Nanobody replacements against a Legionellales HicB family protein

The site on this HicB family protein from Legionellales poses a mixed chemical problem: its strands and loops expose hydrophobic side chains beside acids and amides. A binder has to cover the former while leaving the latter water or a polar partner.

Target sequence: MLQYKGYIGHAVFDDLNELFFGEIINTQTVITFQATMSHQLKNAFMEAIDNYLKSCEKQLKEPELPLSGQLALTVSPELHRDVFMAAKNSGVSLNVWICSALRHAVCRH

Starting nanobody: QLQLVESGGGLVQAGGSMRLSCAASRNVVRMPVGWHRQAPGKQRELVAKIYGEIIDYADSVKGRFTISRDNTKNTVYLQMNSLKVEDTAVYYCAAFSVREAETYWGQGTQVTVSS

Here is the predicted structure of the unmutated complex.
């Protein structure tokens, strides 16, 4: 996994084309890159992101930012109540409780 | 699950033009899509490839062939101009899924260039 300015890149080698093909996986916007050699992948990835950002600036568009740390969730009323009560019983805010639960779930994998 | 269907092949005189179409069953904008050809008794070779804004051609077709894409129709085209007898081959469309690391092939379309 490649990381640059919060963007995450994934690349695979295609034997047929004898090339590495890569894409940004954490945006809806399609951003692609390729390289002939594995040691070129990081630079190709960074260049694709920088070109995307320059293009947005030139067109006066807001770029799609990668993972911001902000989530928008809709949960059932029952789950909302259960999480609210769990946070209260633990003596922490709803946000702190949810982040702790999510971190625990991520680490179990 | 990706299906590719080539069309547009046939018989053409040397010096002529022909346009091949590769219709995909779903969006292929995130995939490298290429045209390959196999002449009788020869190995299949890459002719042209499109991936994002990157386009590559085999040396033997540069300046004569143009690959393009219409994402609204999920279709990739190969415009072939100044055709030569040596361009005679079965032409295959291929798409590579980066996520699955898998290549999908069409059935091929015959292009025959007569002198």
């Amino acid at each position: 996994m490649l990381q640059y300015k919060g963007y995450i890149g994934h690349a695979v080698f295609d034997d047929l084309n004898e090339l590495f093909f890569g894409e940004i996986i954490n945006t809806q916007t399609v951003i692609t890159f390729q390289a002939t050699m594995s040691h070129q992948l990081k630079n190709a990835f960074m260049e694709a992101i920088d070109n995307y950002l320059k293009s947005c600036e030139k067109q006066l568009k807001e770029p799609e930012l990668p993972l911001s740390g902000q989530l928008a969730l809709t949960v059932s009323p029952e789950l909302h109540r259960d999480v609210f009560m769990a946070a209260k019983n633990s003596g922490v805010s709803l946000n702190v409780w949810i982040c702790s639960a999510l971190r625990h779930a991520v680490c179990r994998h | 699950q990706l299906q590719l269907v080539e069309s547009g092949g046939g018989l053409v005189q040397a010096g002529g033009s022909m346009r091949l179409s590769c219709a995909a069953s779903r969006n292929v904008v995130r995939m490298p899509v290429g045209w390959h050809r196999q002449a009788p008794g020869k190995q299949r070779e890459l002719v042209a490839k499109i991936y994002g804004e990157i386009i590559d051609y085999a040396d033997s077709v540069k300046g004569r062939f143009t690959i393009s894409r219409d994402n609204t129709k999920n279709t990739v085209y190969l415009q072939m101009n100044s055709l030569k007898v040596e361009d005679t081959a079965v032409y295959y469309c291929a798409a590579f899924s980066v996520r699955e690391a898998e290549t999908y092939w069409g059935q091929g379309t015959q292009v025959t260039v007569s002198s």

All structures and changes in binding here are computed, not measured. Numbering is sequential along each chain rather than by an antibody scheme. Every replacement is in the binder, and each mutant derives from the incumbent, the best design so far.

Initially, binder Pro32, Lys49, Tyr51, Phe96 and Val98 surround target Phe21, while binder Arg30 and Arg99 form salt bridges with target Glu23.

1. With p.Tyr51Phe, p.Ile54Lys and p.Asp56Thr in place, predicted binding is about the same as the incumbent's. In the original CDR2, Tyr51 hydrogen-bonds to the backbone of target Gly22, while Ile54 and Asp56 meet target Gln34. The mutant cannot be placed reliably, so contacts do not explain the tie. The starting design stays.

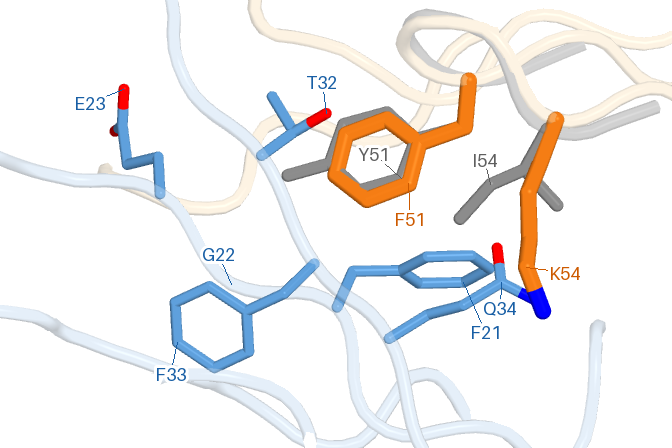
Replacements p.Tyr51Phe and p.Ile54Lys near target Phe21, Gly22 and Gln34, with old side chains gray, new ones orange and target residues blue. Dashes in these pictures mark polar contacts in a single prediction; the discussion ignores those that don't recur across predictions.

2. Predicted annotation for p.Ile54Gly, p.Asp56Ser and p.Phe96His: affinity-reducing. Binder Phe96 in CDR3 covers target Val12, Asp14 and Phe21. The new geometry is uncertain, but a more polar ring and shorter CDR2 side chains may bury less surface.

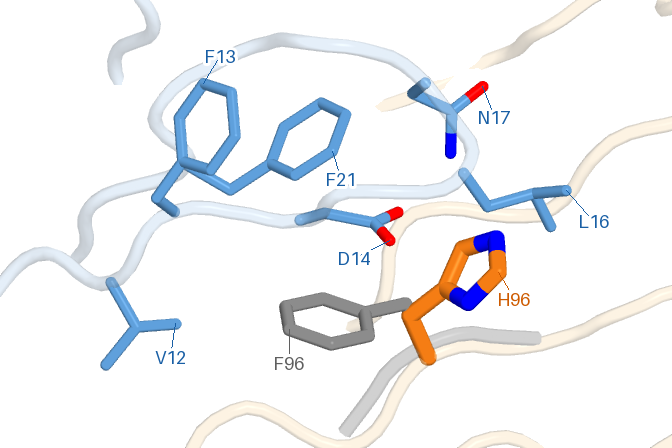
Replacement p.Phe96His, overlaid on the incumbent's pose, near target Val12, Asp14 and Phe21.

3. The mutant carrying p.Pro32Ile and p.Tyr51His is predicted to lose affinity. Both original residues lie against target Phe21. Isoleucine might crowd that ring and histidine might be too polar for it, though no dependable structure supports either inference.

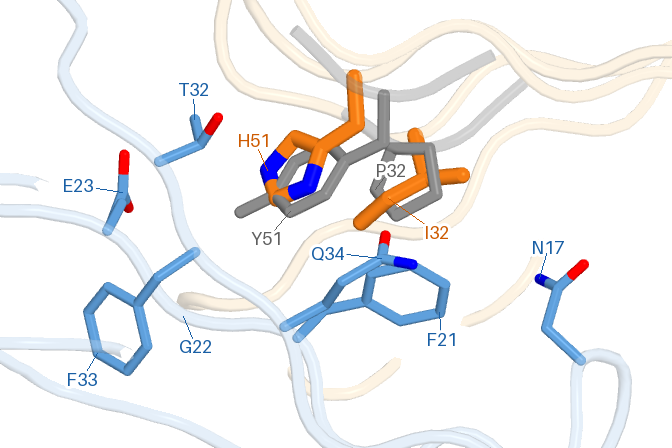
Replacements p.Tyr51His and p.Pro32Ile near target Phe21 and Thr32.

4. In the p.Gly52Asp and p.Asp56Lys mutant, modelled binding is weaker than in the incumbent. Binder Gly52 only grazes target Thr32, and binder Asp56 hydrogen-bonds to target Gln34. With the new contacts unresolved, losing either glycine's backbone freedom or that bond is a plausible cause.

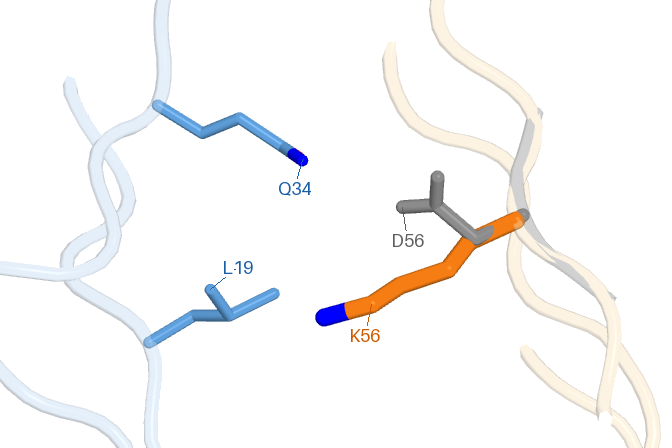
Replacement p.Asp56Lys, overlaid on the incumbent's pose, near target Leu19 and Gln34.

5. With p.Arg99Tyr in place, predicted binding is weaker. The mutant's placement is unclear, but neutral tyrosine cannot reproduce arginine's salt bridge to target Glu23, which suggests that this charge pair matters.

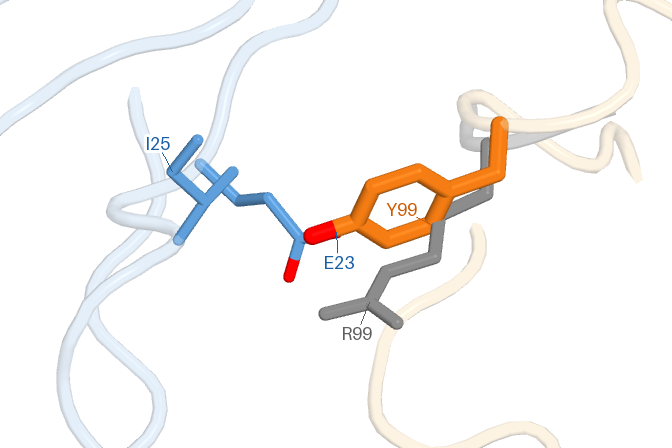
Replacement p.Arg99Tyr near target Glu23 and Ile25.

6. Computed annotation for p.Tyr51Phe and p.Gly52Glu: affinity-reducing. The binder gives up the hydroxyl available to target Gly22 and gains an acid where glycine skims target Thr32. No reliable complex emerges, and the two effects cannot be separated.

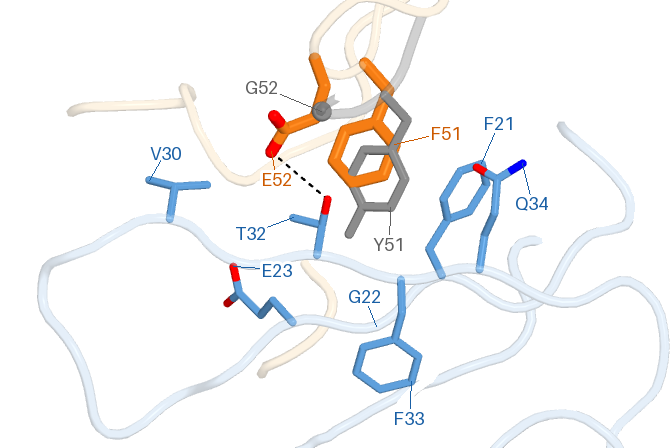
Replacements p.Tyr51Phe and p.Gly52Glu near target Phe21, Gly22 and Thr32.

7. The p.Ile54Asn mutant is expected to keep its affinity. Asparagine rests against target Gln34 just as isoleucine does, so this contact apparently does not require a hydrophobic side chain. The incumbent is retained.

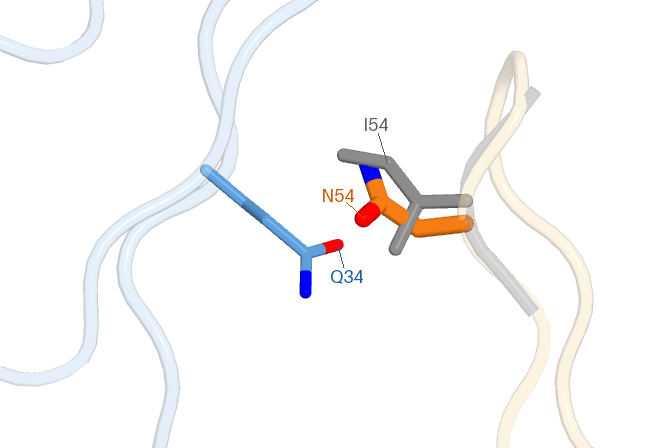
Replacement p.Ile54Asn beside target Gln34.

8. In the p.Lys49Val and p.Ile54Ser mutant, computed binding is about as strong as in the incumbent. Valine trades lysine's contact with target Phe21 and hydrogen bond to target Gln34 for packing against target Asn17, while serine still reaches target Gln34. Both positions seem tolerant, but neither replacement is kept.

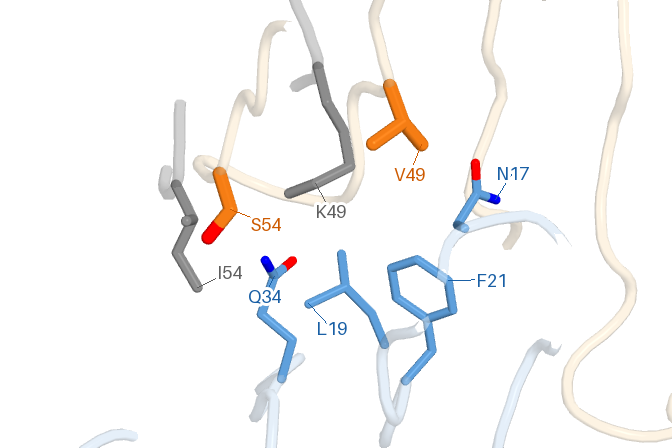
Replacements p.Lys49Val and p.Ile54Ser near target Asn17, Phe21 and Gln34.

9. With p.Pro32Gly, p.Tyr51Met and p.Phe96Tyr in place, predicted binding is weaker. All three original residues touch target Phe21. Flexible glycine and methionine may loosen the enclosure around it, although the mutant's arrangement remains undetermined.

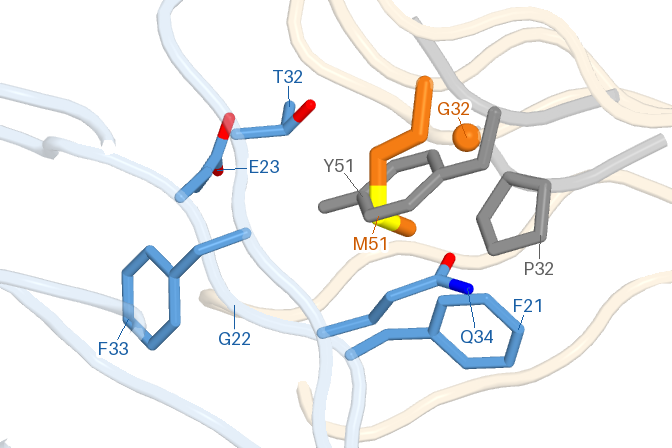
Replacements p.Tyr51Met and p.Pro32Gly near target Phe21 and Thr32.

10. Predicted annotation for p.Asp56Tyr: affinity-reducing. The compact carboxylate accepts a hydrogen bond from target Gln34. A bulky phenol probably cannot match that geometry, though its position is not established.

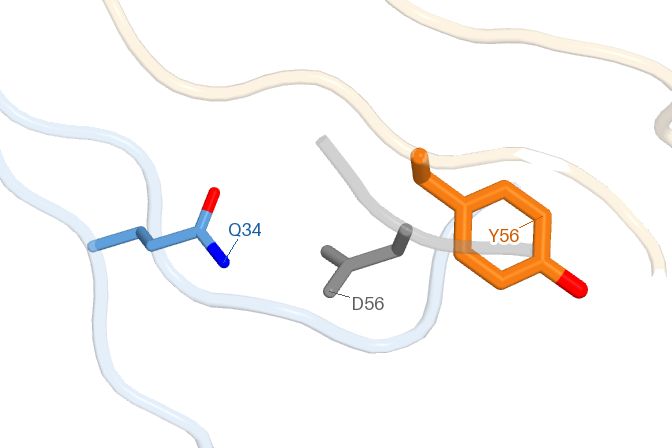
Replacement p.Asp56Tyr near target Gln34.

11. The mutant carrying p.Arg30Tyr, p.Tyr51Leu and p.Val98Pro loses computed affinity. Binder Arg30 pairs with target Glu23 and hydrogen-bonds to the backbone of target Thr27 and Gln28; binder Tyr51 and Val98 flank target Phe21. Both polar anchoring and packing may suffer, but there is no trustworthy pose to check.

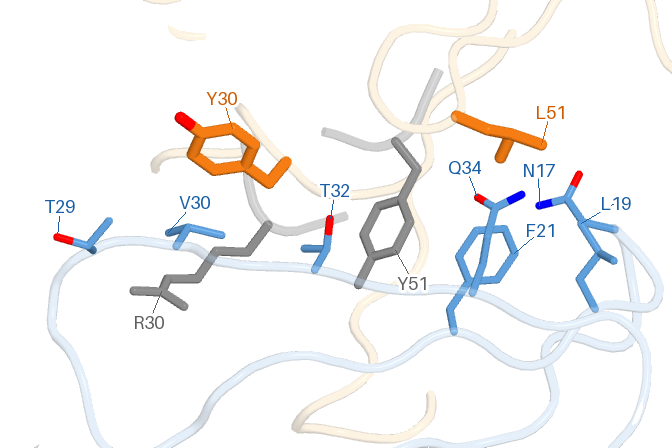
Replacements p.Arg30Tyr and p.Tyr51Leu near target Phe21, Val30 and Thr32.

12. In the p.Val29Ser, p.Pro32Ala and p.Tyr51Phe mutant, predicted binding is far stronger than in the incumbent. Serine largely gives up valine's contact with target Val30, while alanine stays against target Phe21. Binder Phe51 loses the hydrogen bond to target Gly22 but packs against target Phe21, Gly22 and Thr32, forming a backbone hydrogen bond with the last. Binder Ile54 also reaches target Phe33.

CDR2 may now sit more snugly along the target strand. No single replacement earns the credit, particularly as p.Tyr51Phe brings no gain in its earlier combinations. All three are carried forward.

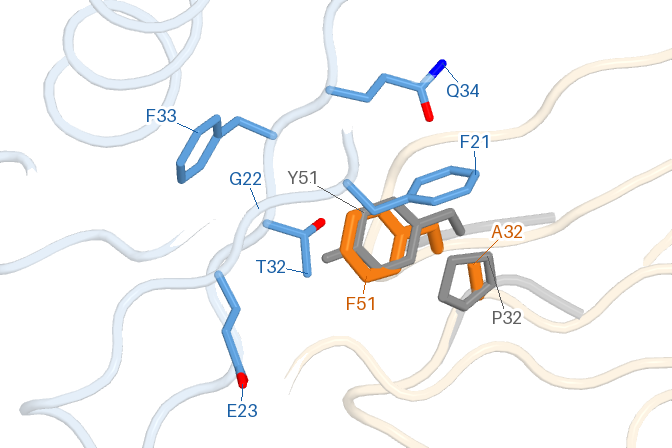
Replacements p.Tyr51Phe and p.Pro32Ala near target Phe21, Gly22 and Thr32.

13. With p.Arg30Leu, p.Phe51Thr and p.Phe96Lys in place, modelled binding is far weaker than for the new incumbent. The mutant has no clear binding mode. Removing a salt bridge to target Glu23 along with both phenyl rings beside target Phe21 is a likely cause.

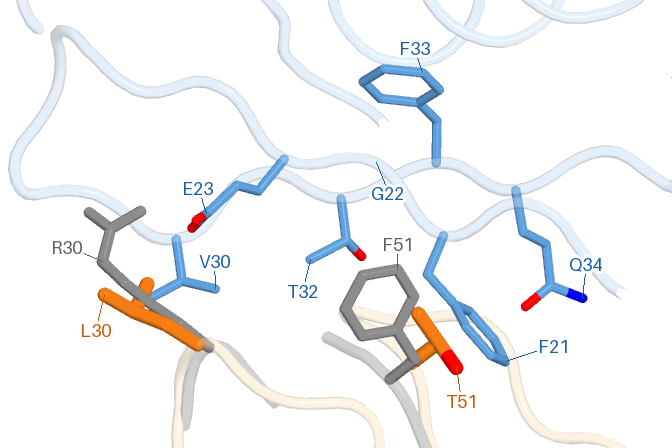
Replacements p.Arg30Leu and p.Phe51Thr, overlaid on the incumbent's pose, near target Phe21 and Glu23.

14. Computed annotation for p.Phe96Asn: affinity-enhancing. Phenylalanine lies against target Val12, Asp14 and Phe21; asparagine leaves the valine, hydrogen-bonds to the aspartate and still touches the ring. An amide plausibly suits the acid better than a nonpolar cover does.

Elsewhere, binder Ile54, Val98 and Arg99 gain packing against target Thr32, Gly22 and Glu23 respectively, while binder Lys49 leaves target Phe21. This mutant becomes the incumbent.

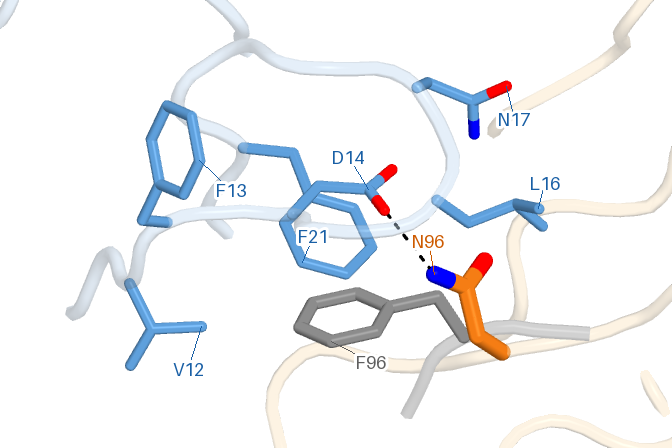
Replacement p.Phe96Asn near target Val12, Asp14 and Phe21.

15. The mutant carrying p.Ser29Glu, p.Phe51Tyr and p.Asn96Phe suffers a large loss of predicted affinity. Glutamate adds packing against target Val30. Tyrosine regains its bond to target Gly22, but the backbone bond to target Thr32 disappears, as does the bond from binder position 96 to target Asp14. Binder Lys49 shifts from target Asn17 to Phe21, and binder Ile54 and Val98 lose target Thr32 and His10 respectively. Undoing the favorable asparagine probably explains part of the loss.

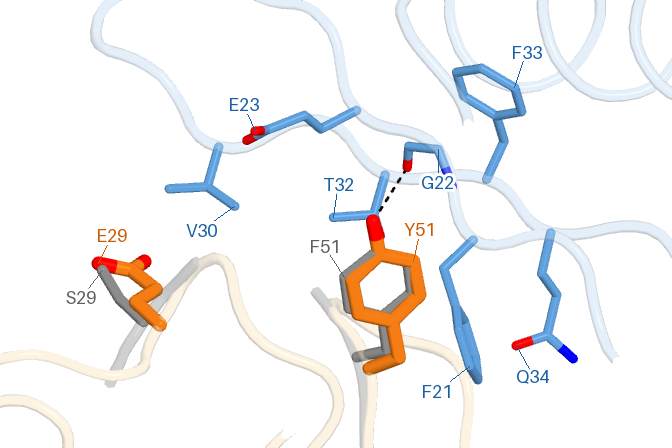
Replacements p.Phe51Tyr and p.Ser29Glu near target Gly22, Val30 and Thr32.

16. In the p.Met31Phe and p.Glu53Thr mutant, computed binding is stronger than in the incumbent. Before and after, binder position 31 makes no lasting target contact and position 53 merely brushes target Thr32. The contacts do not explain the gain; an effect on loop shape or charge is conceivable. Both replacements are kept.

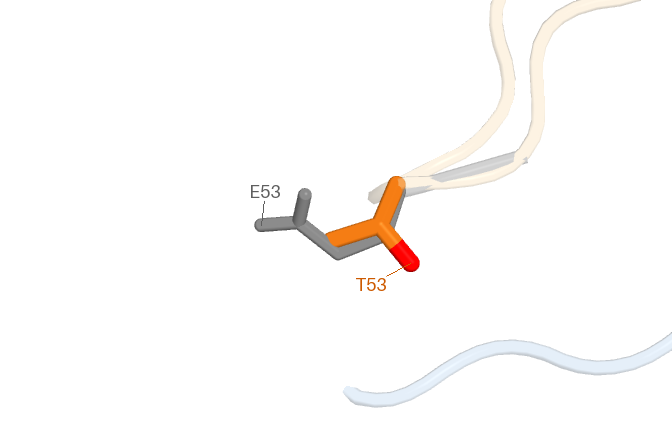
Replacement p.Glu53Thr, with no target residue close enough to draw.

17. With p.Ser29Tyr, p.Arg30Leu and p.Ile54Met in place, predicted binding is far weaker. The incumbent's Arg30 engages target Glu23 and the backbone of target Ile24, Thr27 and Gln28, polar bonds that leucine cannot make. The new interface is uncertain, so added bulk near target Val30 or altered packing along target Thr32 to Gln34 may also contribute.

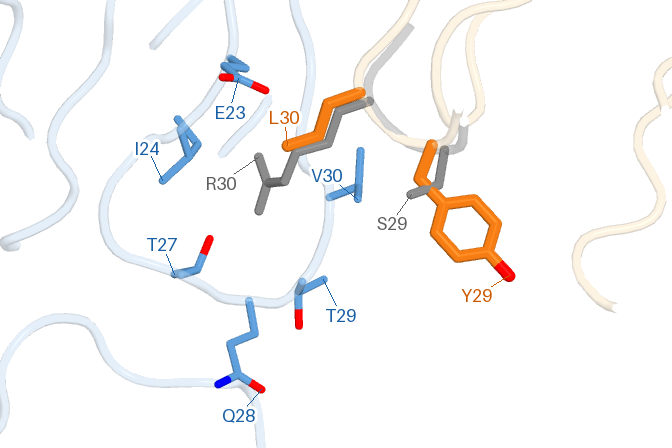
Replacements p.Arg30Leu and p.Ser29Tyr, overlaid on the incumbent's pose, near target Glu23, Thr27 and Gln28.

18. Predicted annotation for p.Ser29Ile, p.Arg30Met and p.Ala32Val: strongly affinity-reducing. Methionine lacks arginine's charge and donors for target Glu23 and the adjoining loop, and valine may crowd target Phe21. Without a settled structure, both explanations remain tentative.

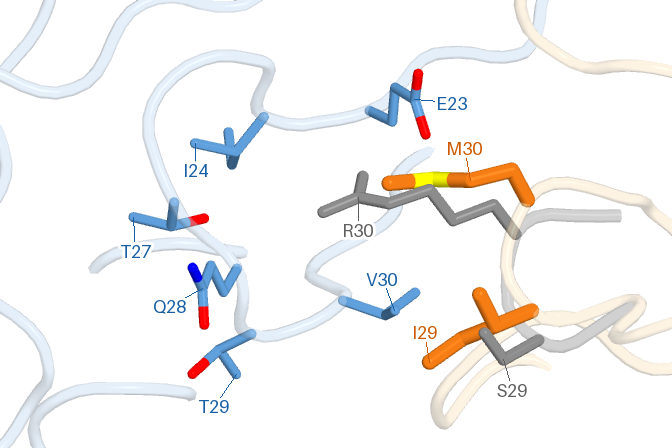
Replacements p.Arg30Met and p.Ser29Ile, overlaid on the incumbent's pose, near target Glu23 and Val30.

19. The p.Phe51Ile mutant is predicted to lose affinity sharply. Its contacts cannot be assigned, but branched isoleucine presumably cannot reproduce the flat ring's fit across target Phe21, Gly22 and Thr32. Hydrophobicity alone appears insufficient here.

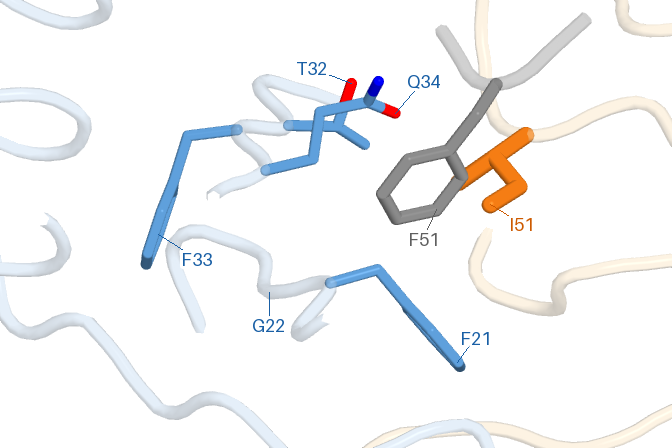
Replacement p.Phe51Ile near target Phe21, Gly22 and Thr32.

The best design overall is mutant 16, carrying p.Val29Ser, p.Met31Phe, p.Pro32Ala, p.Tyr51Phe, p.Glu53Thr and p.Phe96Asn. Its interface is confidently modelled, and its predicted binding is far stronger than the starting design's.

Final sequence: QLQLVESGGGLVQAGGSMRLSCAASRNVSRFAVGWHRQAPGKQRELVAKIFGTIIDYADSVKGRFTISRDNTKNTVYLQMNSLKVEDTAVYYCAANSVREAETYWGQGTQVTVSS

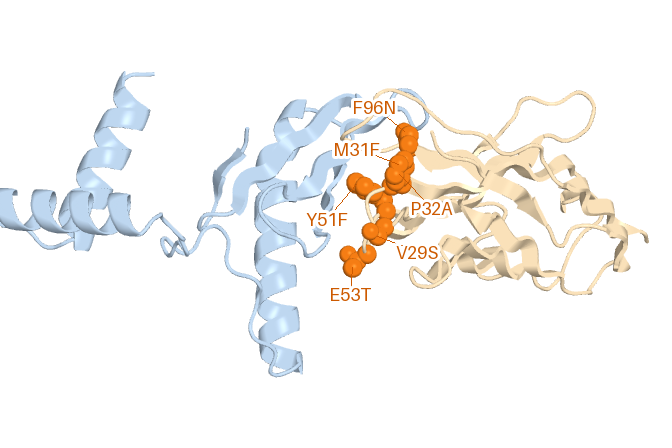
The final complex, with the target pale blue, the binder pale orange and side chains that differ from the start as orange spheres.

The predictions favor a binder that encloses target Phe21 and supplies polar partners around it. At the center, that means phenylalanine at binder position 51, supported by small Ala32 and nonpolar Val98. Around it, binder Arg30 and Arg99 pair with target Glu23, with Arg30 also holding the neighboring backbone. Binder Asn96 hydrogen-bonds to target Asp14, and binder Asp56 to target Gln34. Framework His36 and Trp105 cover target Leu16 but remain untested.

Binder positions 49 and 54 appear permissive, while Ser29, Phe31, Ala32 and Thr53 are supported only in combinations. The predictions argue against isoleucine at binder position 51, tyrosine at 56 or 99, and a return to phenylalanine at 96. They also disfavor every mutant lacking Arg30, although that residue is never replaced alone.